Q: What is the target, and where does the binder sit?

A: It is an antibiotic biosynthesis monooxygenase from Actinomycetes, possibly just one domain of it. The binder, a nanobody, sits against a helical stretch and the adjoining loop and strands. All structures and binding effects here are computed, not measured.

Q: Here are the sequences, each numbered sequentially rather than by an antibody scheme.

Target: MSQNPVVVTAVFQFRPDARDRVRDALRAAAARVHEEPGCELYALHEAEDRLVLVEKWASRRALDTHSAATAVRDLHARVDDLLLAPAEVTVLSPVPSGRPDRGAL

Starting nanobody: QVQLVETGGGLVQAGGSLRLSCATSGFDFSDYSMGWYRQAPGKERELVASIAPRGITHYADSVKGRFTISRDNAKNTISLEMNSLKPDDTAVYYCNIQSWYPTGDENWGQGTQVTVSS

Predicted starting complex, target first:
Amino acid sequence: MSQNPVVVTAVFQFRPDARDRVRDALRAAAARVHEEPGCELYALHEAEDRLVLVEKWASRRALDTHSAATAVRDLHARVDDLLLAPAEVTVLSPVPSGRPDRGAL
Amino acid sequence: QVQLVETGGGLVQAGGSLRLSCATSGFDFSDYSMGWYRQAPGKERELVASIAPRGITHYADSVKGRFTISRDNAKNTISLEMNSLKPDDTAVYYCNIQSWYPTGDENWGQGTQVTVSS
Repeated sequence: MSQNPVVVTAVFQFRPDARDRVRDALRAAAARVHEEPGCELYALHEAEDRLVLVEKWASRRALDTHSAATAVRDLHARVDDLLLAPAEVTVLSPVPSGRPDRGAL
Repeated sequence: QVQLVETGGGLVQAGGSLRLSCATSGFDFSDYSMGWYRQAPGKERELVASIAPRGITHYADSVKGRFTISRDNAKNTISLEMNSLKPDDTAVYYCNIQSWYPTGDENWGQGTQVTVSS
């Protein structure tokens, strides 16, 4: 049983005219990713000049499987030409603190 | 299984040029974005340039205007033309499938050393 979950932030800086297309691609990907083994969170957020995913995976292995899965591959095909740079992905180890319901994802 | 073989590195004086090449096999090359990465001693590996299947490119700010990435889908190769080289470009250069996710050591080739002397 995996006991080391990981948290991910993914930042998509879209070209000025591509917000809606990137958002739609990410929403379509999310529907598929939510069914992947070990996905505990895949939550899309929007800022003025970028879209941000906050993710939680049950283990690093689950994340690695996701990174090579068809949902990610199809997402690349839809958005790679719409971004100002490759998406910025950061893999984080949780540091739980304080109340469990407020200090951890 | 994915295989990546980098060639074309060497010793060159500042201001010089090199052309790197990457031969690939074990995947449907024309479907993937590809990247050149570099790693200097004691530093993290960083993306230098990427090229999407349809040819759209991105470059790190430190190499814009000096480096050009290209791909040949018929030969499953990518290349990096490096001009106006600086000592700060000294690193081992690697090619790989461009992934948004940091990965460990799986699927990396041995790389090719580029050394730029002042």

What touches what?

A: In the binder's CDR1, Y32 rests on target R73 and S33 hydrogen-bonds to target D80. CDR2 meets target D81 and the loop from L83 to P86. In CDR3, W100 lies among target F12, L75, H76, V79, A87 and V89, with Y101 alongside. Each variant mutates the working design, the best nanobody so far, and is compared with it.

Q: Is Y101->T in CDR3 expected to be affinity-enhancing or affinity-reducing?

A: Expected to be reducing. Tyrosine packs against target L63, H66, S67 and V89 and hydrogen-bonds to H66. The variant has no reliable pose, but threonine is probably too short to cover that surface.

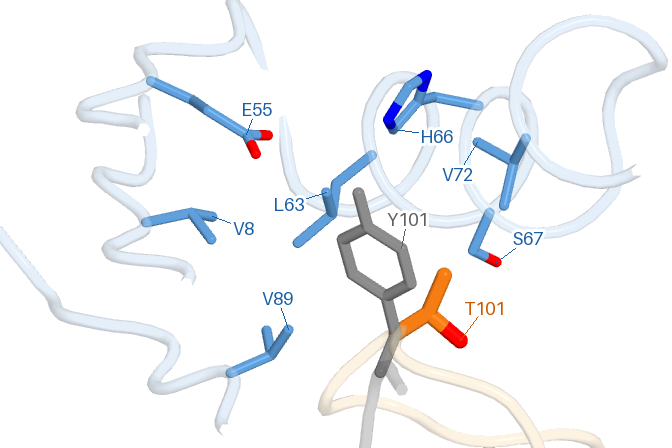
Y101->T laid onto the earlier design's pose near target L63, H66, S67 and V89, with the old side chain gray, the new one orange and target residues blue. The close-ups each come from a single predicted structure, whose polar contacts are dashed; a bond that most other predictions lack is treated as absent in the text.

Q: True or false: the I56->T variant, changed in CDR2, is predicted to bind less tightly than the working design.

A: False; it is predicted to bind far more tightly, and becomes the working design. Isoleucine merely leans on target D81. Threonine keeps that contact and adds side-chain and backbone hydrogen bonds, so a hydroxyl seems the better partner for this acid. Binder W100 also gains hydrogen bonds to target H76 and D80, though CDR3 loses some packing.

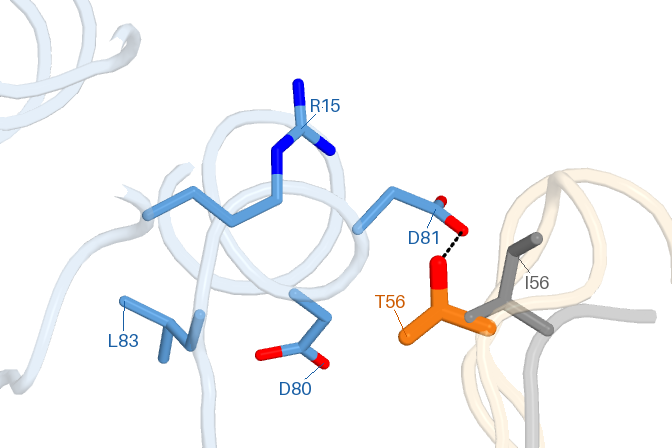
I56->T with target D80, D81 and L83.

Q: Does the S33->I variant bind less well in the model?

A: Yes, far less well. No dependable pose emerges. Isoleucine cannot make serine's hydrogen bond to target D80, and probably crowds the acid with hydrocarbon.

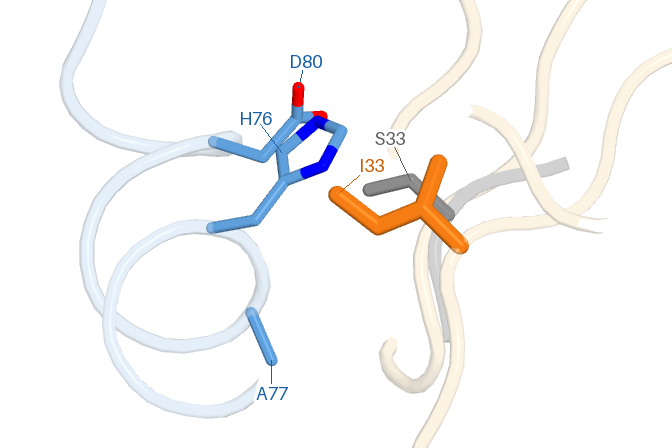
S33->I with target H76, A77 and D80.

Q: Would you expect Y32->F to loosen the binder's hold?

A: No, the predicted hold is about unchanged, and Y32 stays. Either ring packs against target R73, which suggests the hydroxyl adds little.

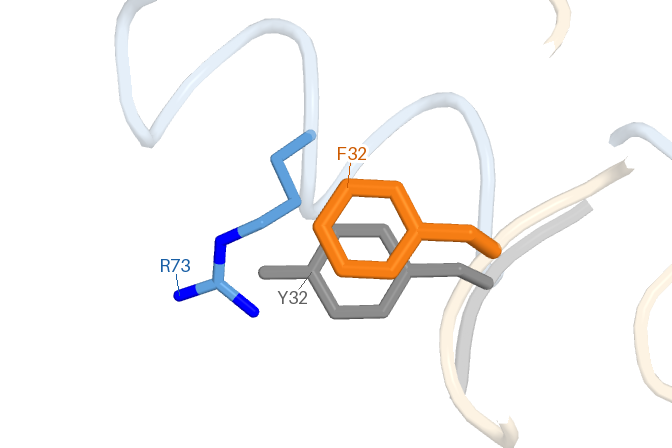
Y32->F with target R73.

Q: Would S33->A, T56->N and Y101->H together likely compromise the hold?

A: Yes, severely, by prediction. The mutations touch all three CDRs, replacing residues that hydrogen-bond to target D80, D81 and H66 respectively. There is no trustworthy pose, and no one mutation can be blamed.

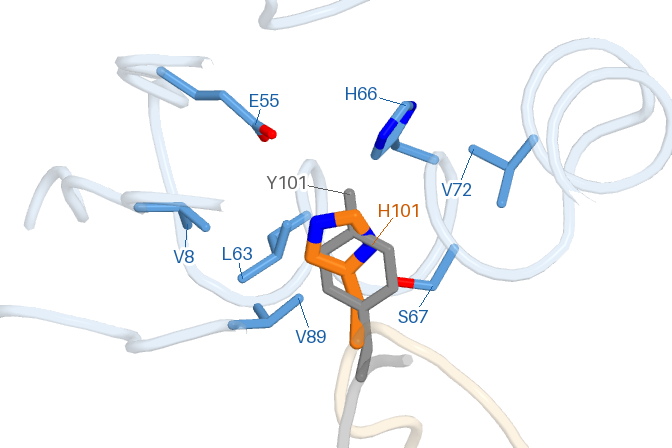
Y101->H with target L63, H66, S67 and V89.

Q: Are D31->Y and S33->R in CDR1, with P102->Y in CDR3, expected to enhance or reduce affinity?

A: Expected to reduce it. Y31 packs on target R73 and A77, where aspartate only grazed A77, and R33 bonds to the backbone of target D80. But Y102 gives up proline's packing on target V91, and binder W100 loses both hydrogen bonds. The losses apparently outweigh the gains.

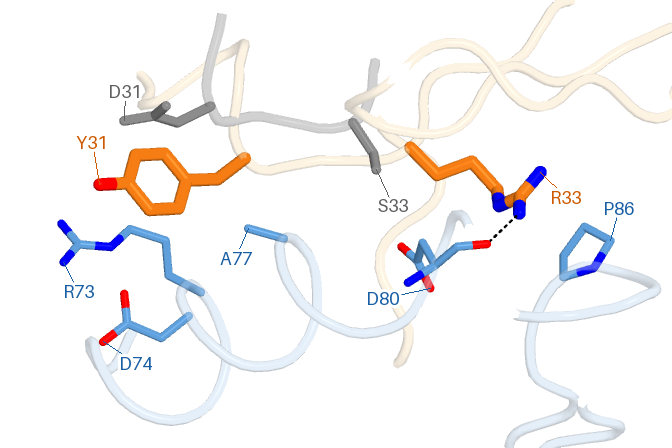
D31->Y and S33->R with target R73, A77, D80 and P86.

Q: True or false: R54->K in CDR2, with W100->I and Y101->L, gives weaker predicted binding.

A: True, it is predicted to be weaker. Lysine lacks arginine's salt bridge to target D81. Isoleucine touches target S67, V72 and H76, leaving tryptophan's hydrophobic pocket and making neither of its hydrogen bonds. Leucine keeps only target L63 and S67. Any of these could contribute.

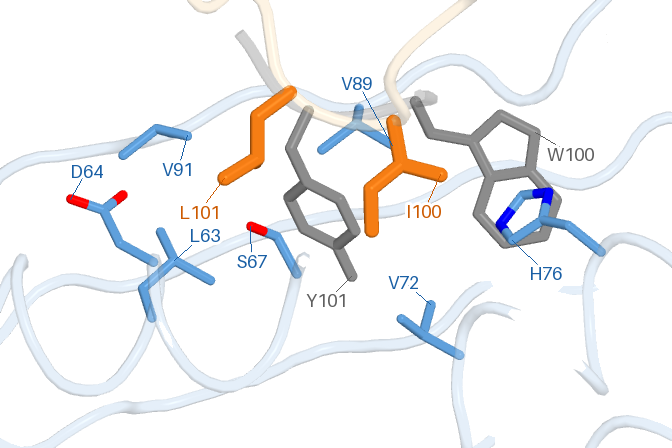
W100->I and Y101->L with target L63, S67, V72 and H76.

Q: Does the variant with S33->R alone bind less well in the model?

A: Yes, less well. Arginine forms a salt bridge with target D80, bonds to its backbone and reaches P86, but binder H58 loses its contacts with target L84 and A85. The long side chain may displace CDR2, offsetting an attractive charge pair.

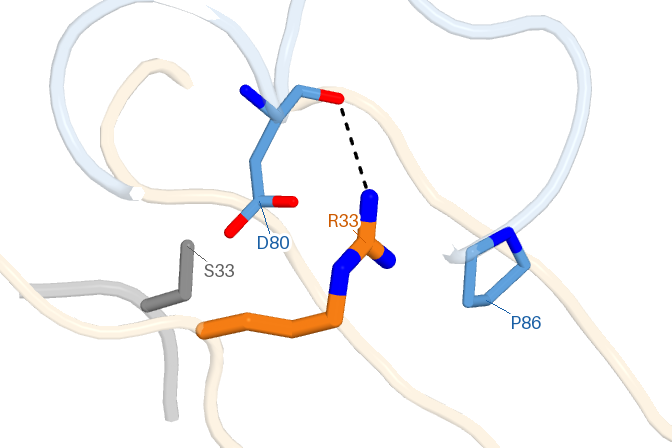
S33->R with target D80 and P86.

Q: Would you expect A52->N and T56->M in CDR2, plus W100->Y, to loosen the hold?

A: Yes, the predicted hold loosens greatly, and the pose is unresolved. A52 fits against target D80 and D81, where asparagine needs more room. Methionine lacks threonine's hydroxyl, and tyrosine may fill the pocket less well than tryptophan. Their separate effects are unknown.

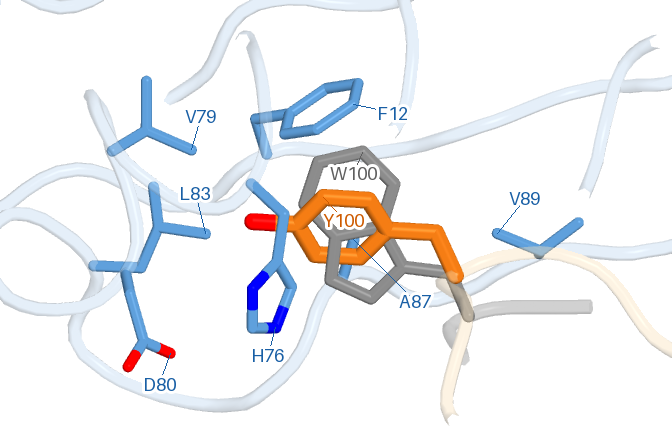
W100->Y with target F12, H76, V79 and V89.

Q: Would S33->N, with R54->L and G55->R in CDR2, likely compromise the hold?

A: Yes, a large loss is predicted, with no convincing pose. S33 bonds to target D80, and the backbones of R54 and G55 bond to target D81. Leucine removes a salt bridge too, and replacing flexible glycine may strain the turn.

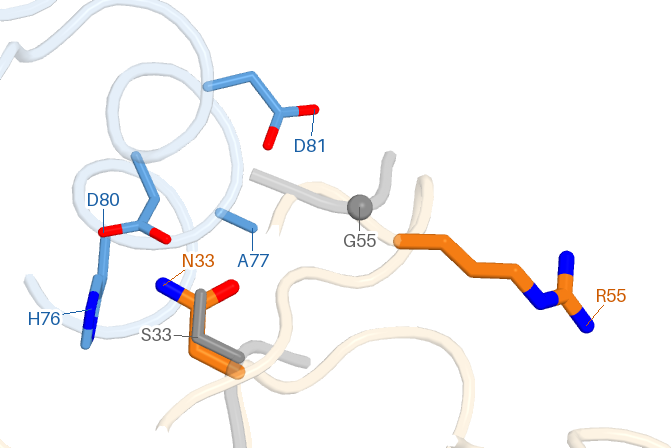
S33->N and G55->R with target A77, D80 and D81.

Q: Is S33->V expected to be affinity-enhancing or affinity-reducing?

A: Expected to be reducing. Valine packs on target H76 and D80 but cannot hydrogen-bond through its side chain. Binder R54 and T56 also lose their backbone bonds to target D81. Together with isoleucine and arginine, this suggests the position needs something both small and polar.

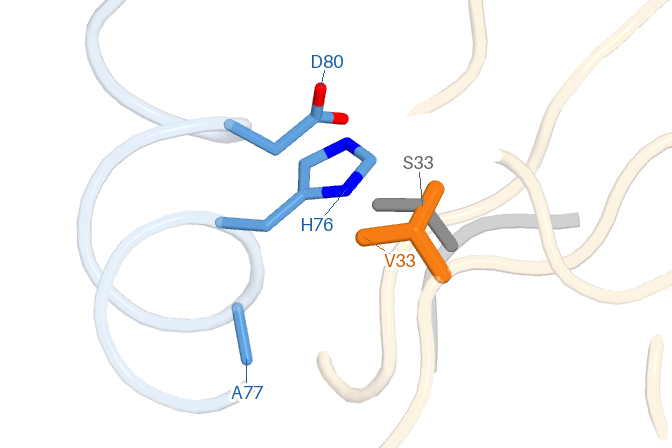
S33->V with target H76, A77 and D80.

Q: True or false: the P53->Y variant, changed in CDR2, is predicted to bind less tightly.

A: True, far less tightly. Proline hardly meets target D81, whereas tyrosine packs on target A77. Binder A52 loses contact with D81, and W100 its bond to target H76. These modest shifts don't fully explain the drop; proline may be holding the loop in shape.

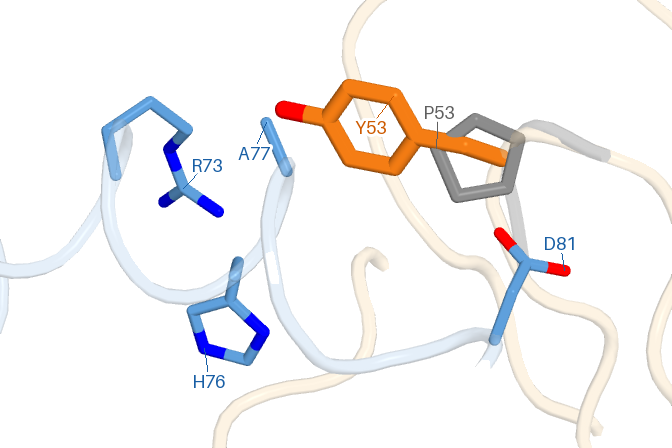
P53->Y with target H76, A77 and D81.

Q: Does the variant with Y101->L alone bind less well in the model?

A: No, about as well, and Y101 stays. Leucine loses target H66 and V72 but still packs on L63, S67 and V89. Given threonine's result, hydrophobic bulk seems to matter more than the hydrogen bond. The earlier triple variant containing leucine therefore probably suffers from R54->K, W100->I or the combination.

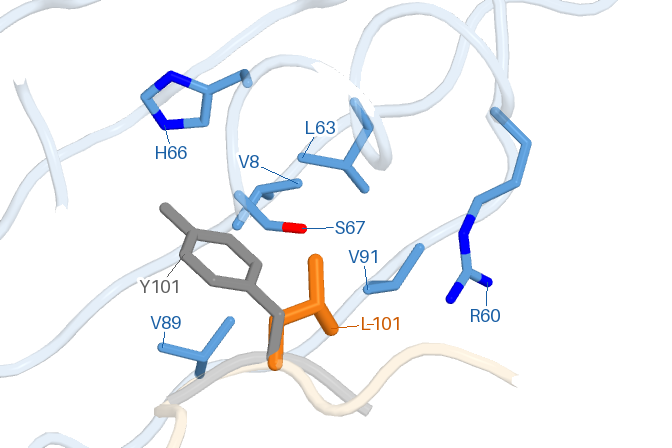
Y101->L with target L63, H66, S67 and V89.

Q: Would you expect A52->V, T56->A and H58->R, all in CDR2, to loosen the hold?

A: Yes, it loosens sharply in the prediction, which settles on no clear pose. Valine adds bulk beside target D80 and D81, alanine removes the hydroxyl that bonds to D81, and arginine replaces a ring lying along target L84, A85 and P86. None is isolated here.

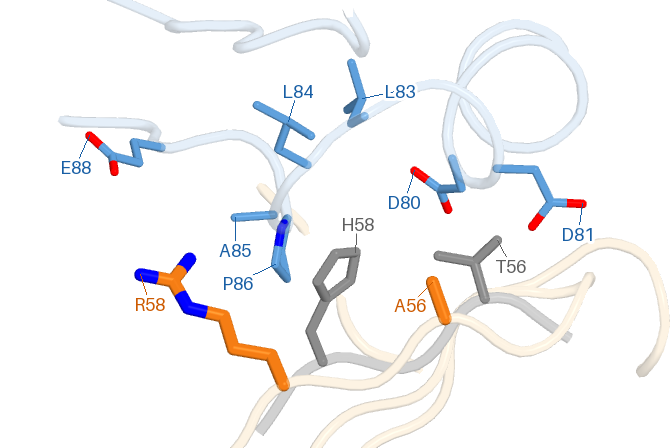
H58->R and T56->A with target D81, L84, A85 and P86.

Q: Would A52->Y, P53->S and G55->A likely compromise the hold?

A: Yes, the predicted loss is large. With the pose uncertain, the reason is a guess: changing an alanine, a proline and a glycine at once may reshape the CDR2 turn around target D81.

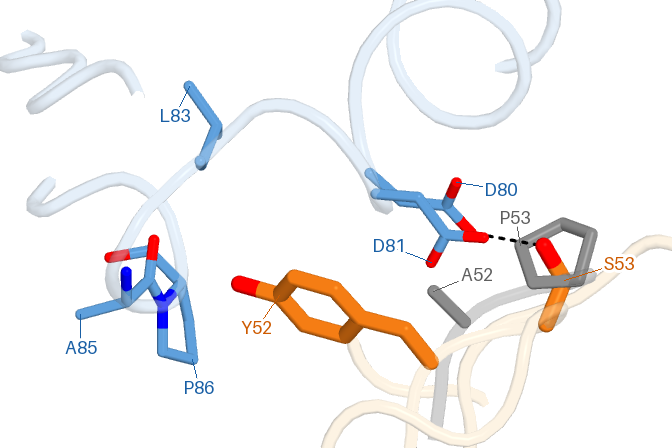
A52->Y and P53->S with target D80, D81 and P86.

Q: Are Y32->E in CDR1, S50->L in CDR2 and G104->T in CDR3 expected to enhance or reduce affinity?

A: Expected to enhance it, and this variant becomes the working design. Glutamate swaps ring packing on target R73 for a salt bridge. Leucine packs on target P86, which serine only brushed. Position 104 has no lasting contact either way. Binder Y101 gains a hydrogen bond to target E55, while H58 loses one to target L84. The charge pair and the hydrophobic contact are both plausible causes, but neither is tested alone.

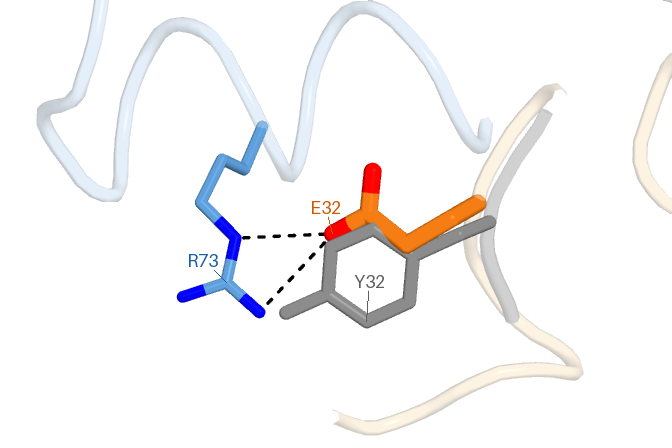
Y32->E with target R73.

Q: True or false: the Q98->F variant, changed in CDR3, is predicted to bind less tightly.

A: True, much less tightly. Phenylalanine keeps glutamine's contact with target H76 and adds P86. However, binder S33 loses its bond to target D80, and A52 its packing on D80 and D81. The ring may wedge them apart.

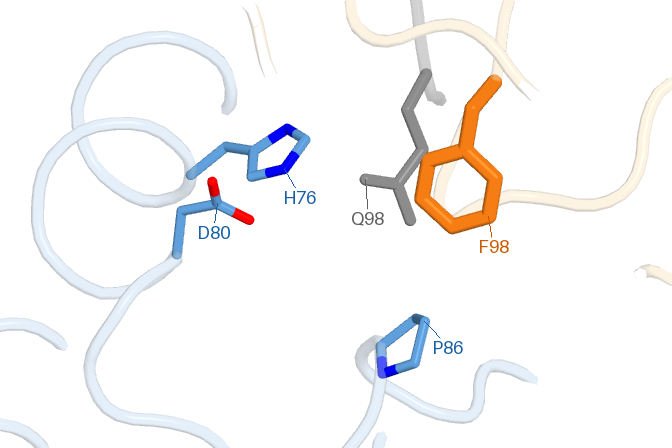
Q98->F with target H76, D80 and P86.

Q: Does the variant with P53->S alone bind less well in the model?

A: Yes, far less well. Where proline makes only glancing contacts, serine hydrogen-bonds to target D80, and binder R54 gains a salt bridge there. Yet R54 and G55 lose their backbone bonds to target D81. As with tyrosine, removing proline probably disturbs the loop's shape.

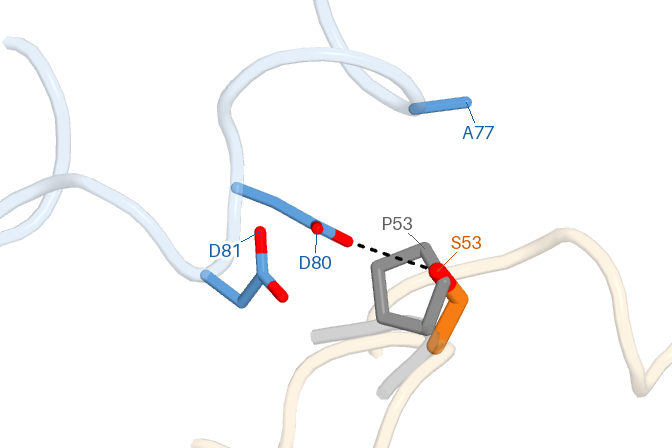
P53->S with target A77, D80 and D81.

Q: Would you expect Q98->F, S99->R and T103->S, all in CDR3, to loosen the hold?

A: Yes, the predicted hold is far looser. F98 again touches target H76 and P86, while binder S33 loses its bond to target D80 and CDR2 loses contacts with D81. Positions 99 and 103 go from faint contacts to no persistent ones. Q98->F, with a similar outcome alone, could account for this.

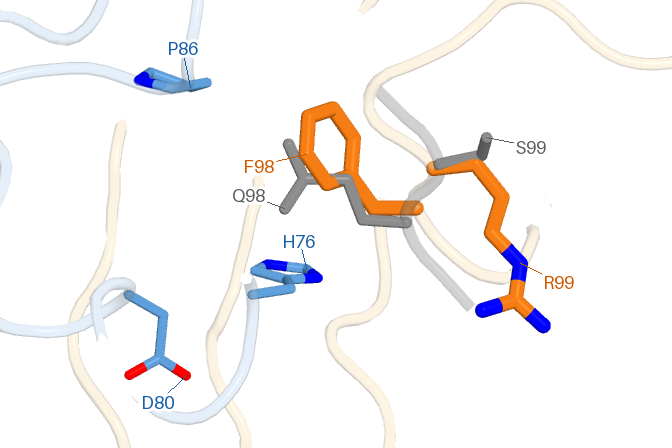
Q98->F and S99->R with target H76, D80 and P86.

Q: Which design is best overall?

A: The one carrying I56->T, Y32->E, S50->L and G104->T. It is predicted to bind far better than the starting nanobody, with moderate confidence in its interface.

Final nanobody: QVQLVETGGGLVQAGGSLRLSCATSGFDFSDESMGWYRQAPGKERELVALIAPRGTTHYADSVKGRFTISRDNAKNTISLEMNSLKPDDTAVYYCNIQSWYPTTDENWGQGTQVTVSS

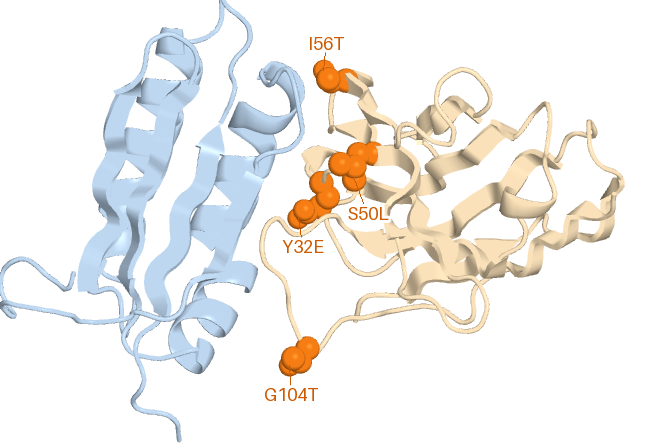
The final complex, with the target pale blue, the binder pale orange and side chains that differ from the start as orange spheres.

Q: What does this target want from a binder?

A: The predictions favor small hydroxyl side chains facing its two acids: binder S33 for target D80, and T56 for D81. They favor keeping the CDR2 turn of A52, P53, R54 and G55 around D81, although only proline is tested alone.

In CDR3, they favor keeping W100 in the pocket by target F12, V79 and V89, again judging from combined mutations. Position 101 needs a sizeable hydrophobic side chain, tyrosine or leucine, against target L63 and V89. As a set with T104, they also favor E32 opposite target R73 and L50 against target P86.

They disfavor larger or hydrophobic residues at 33, replacing P53, phenylalanine at 98 and threonine at 101. New contacts tend not to pay when they cost the existing hold on target D80 and D81.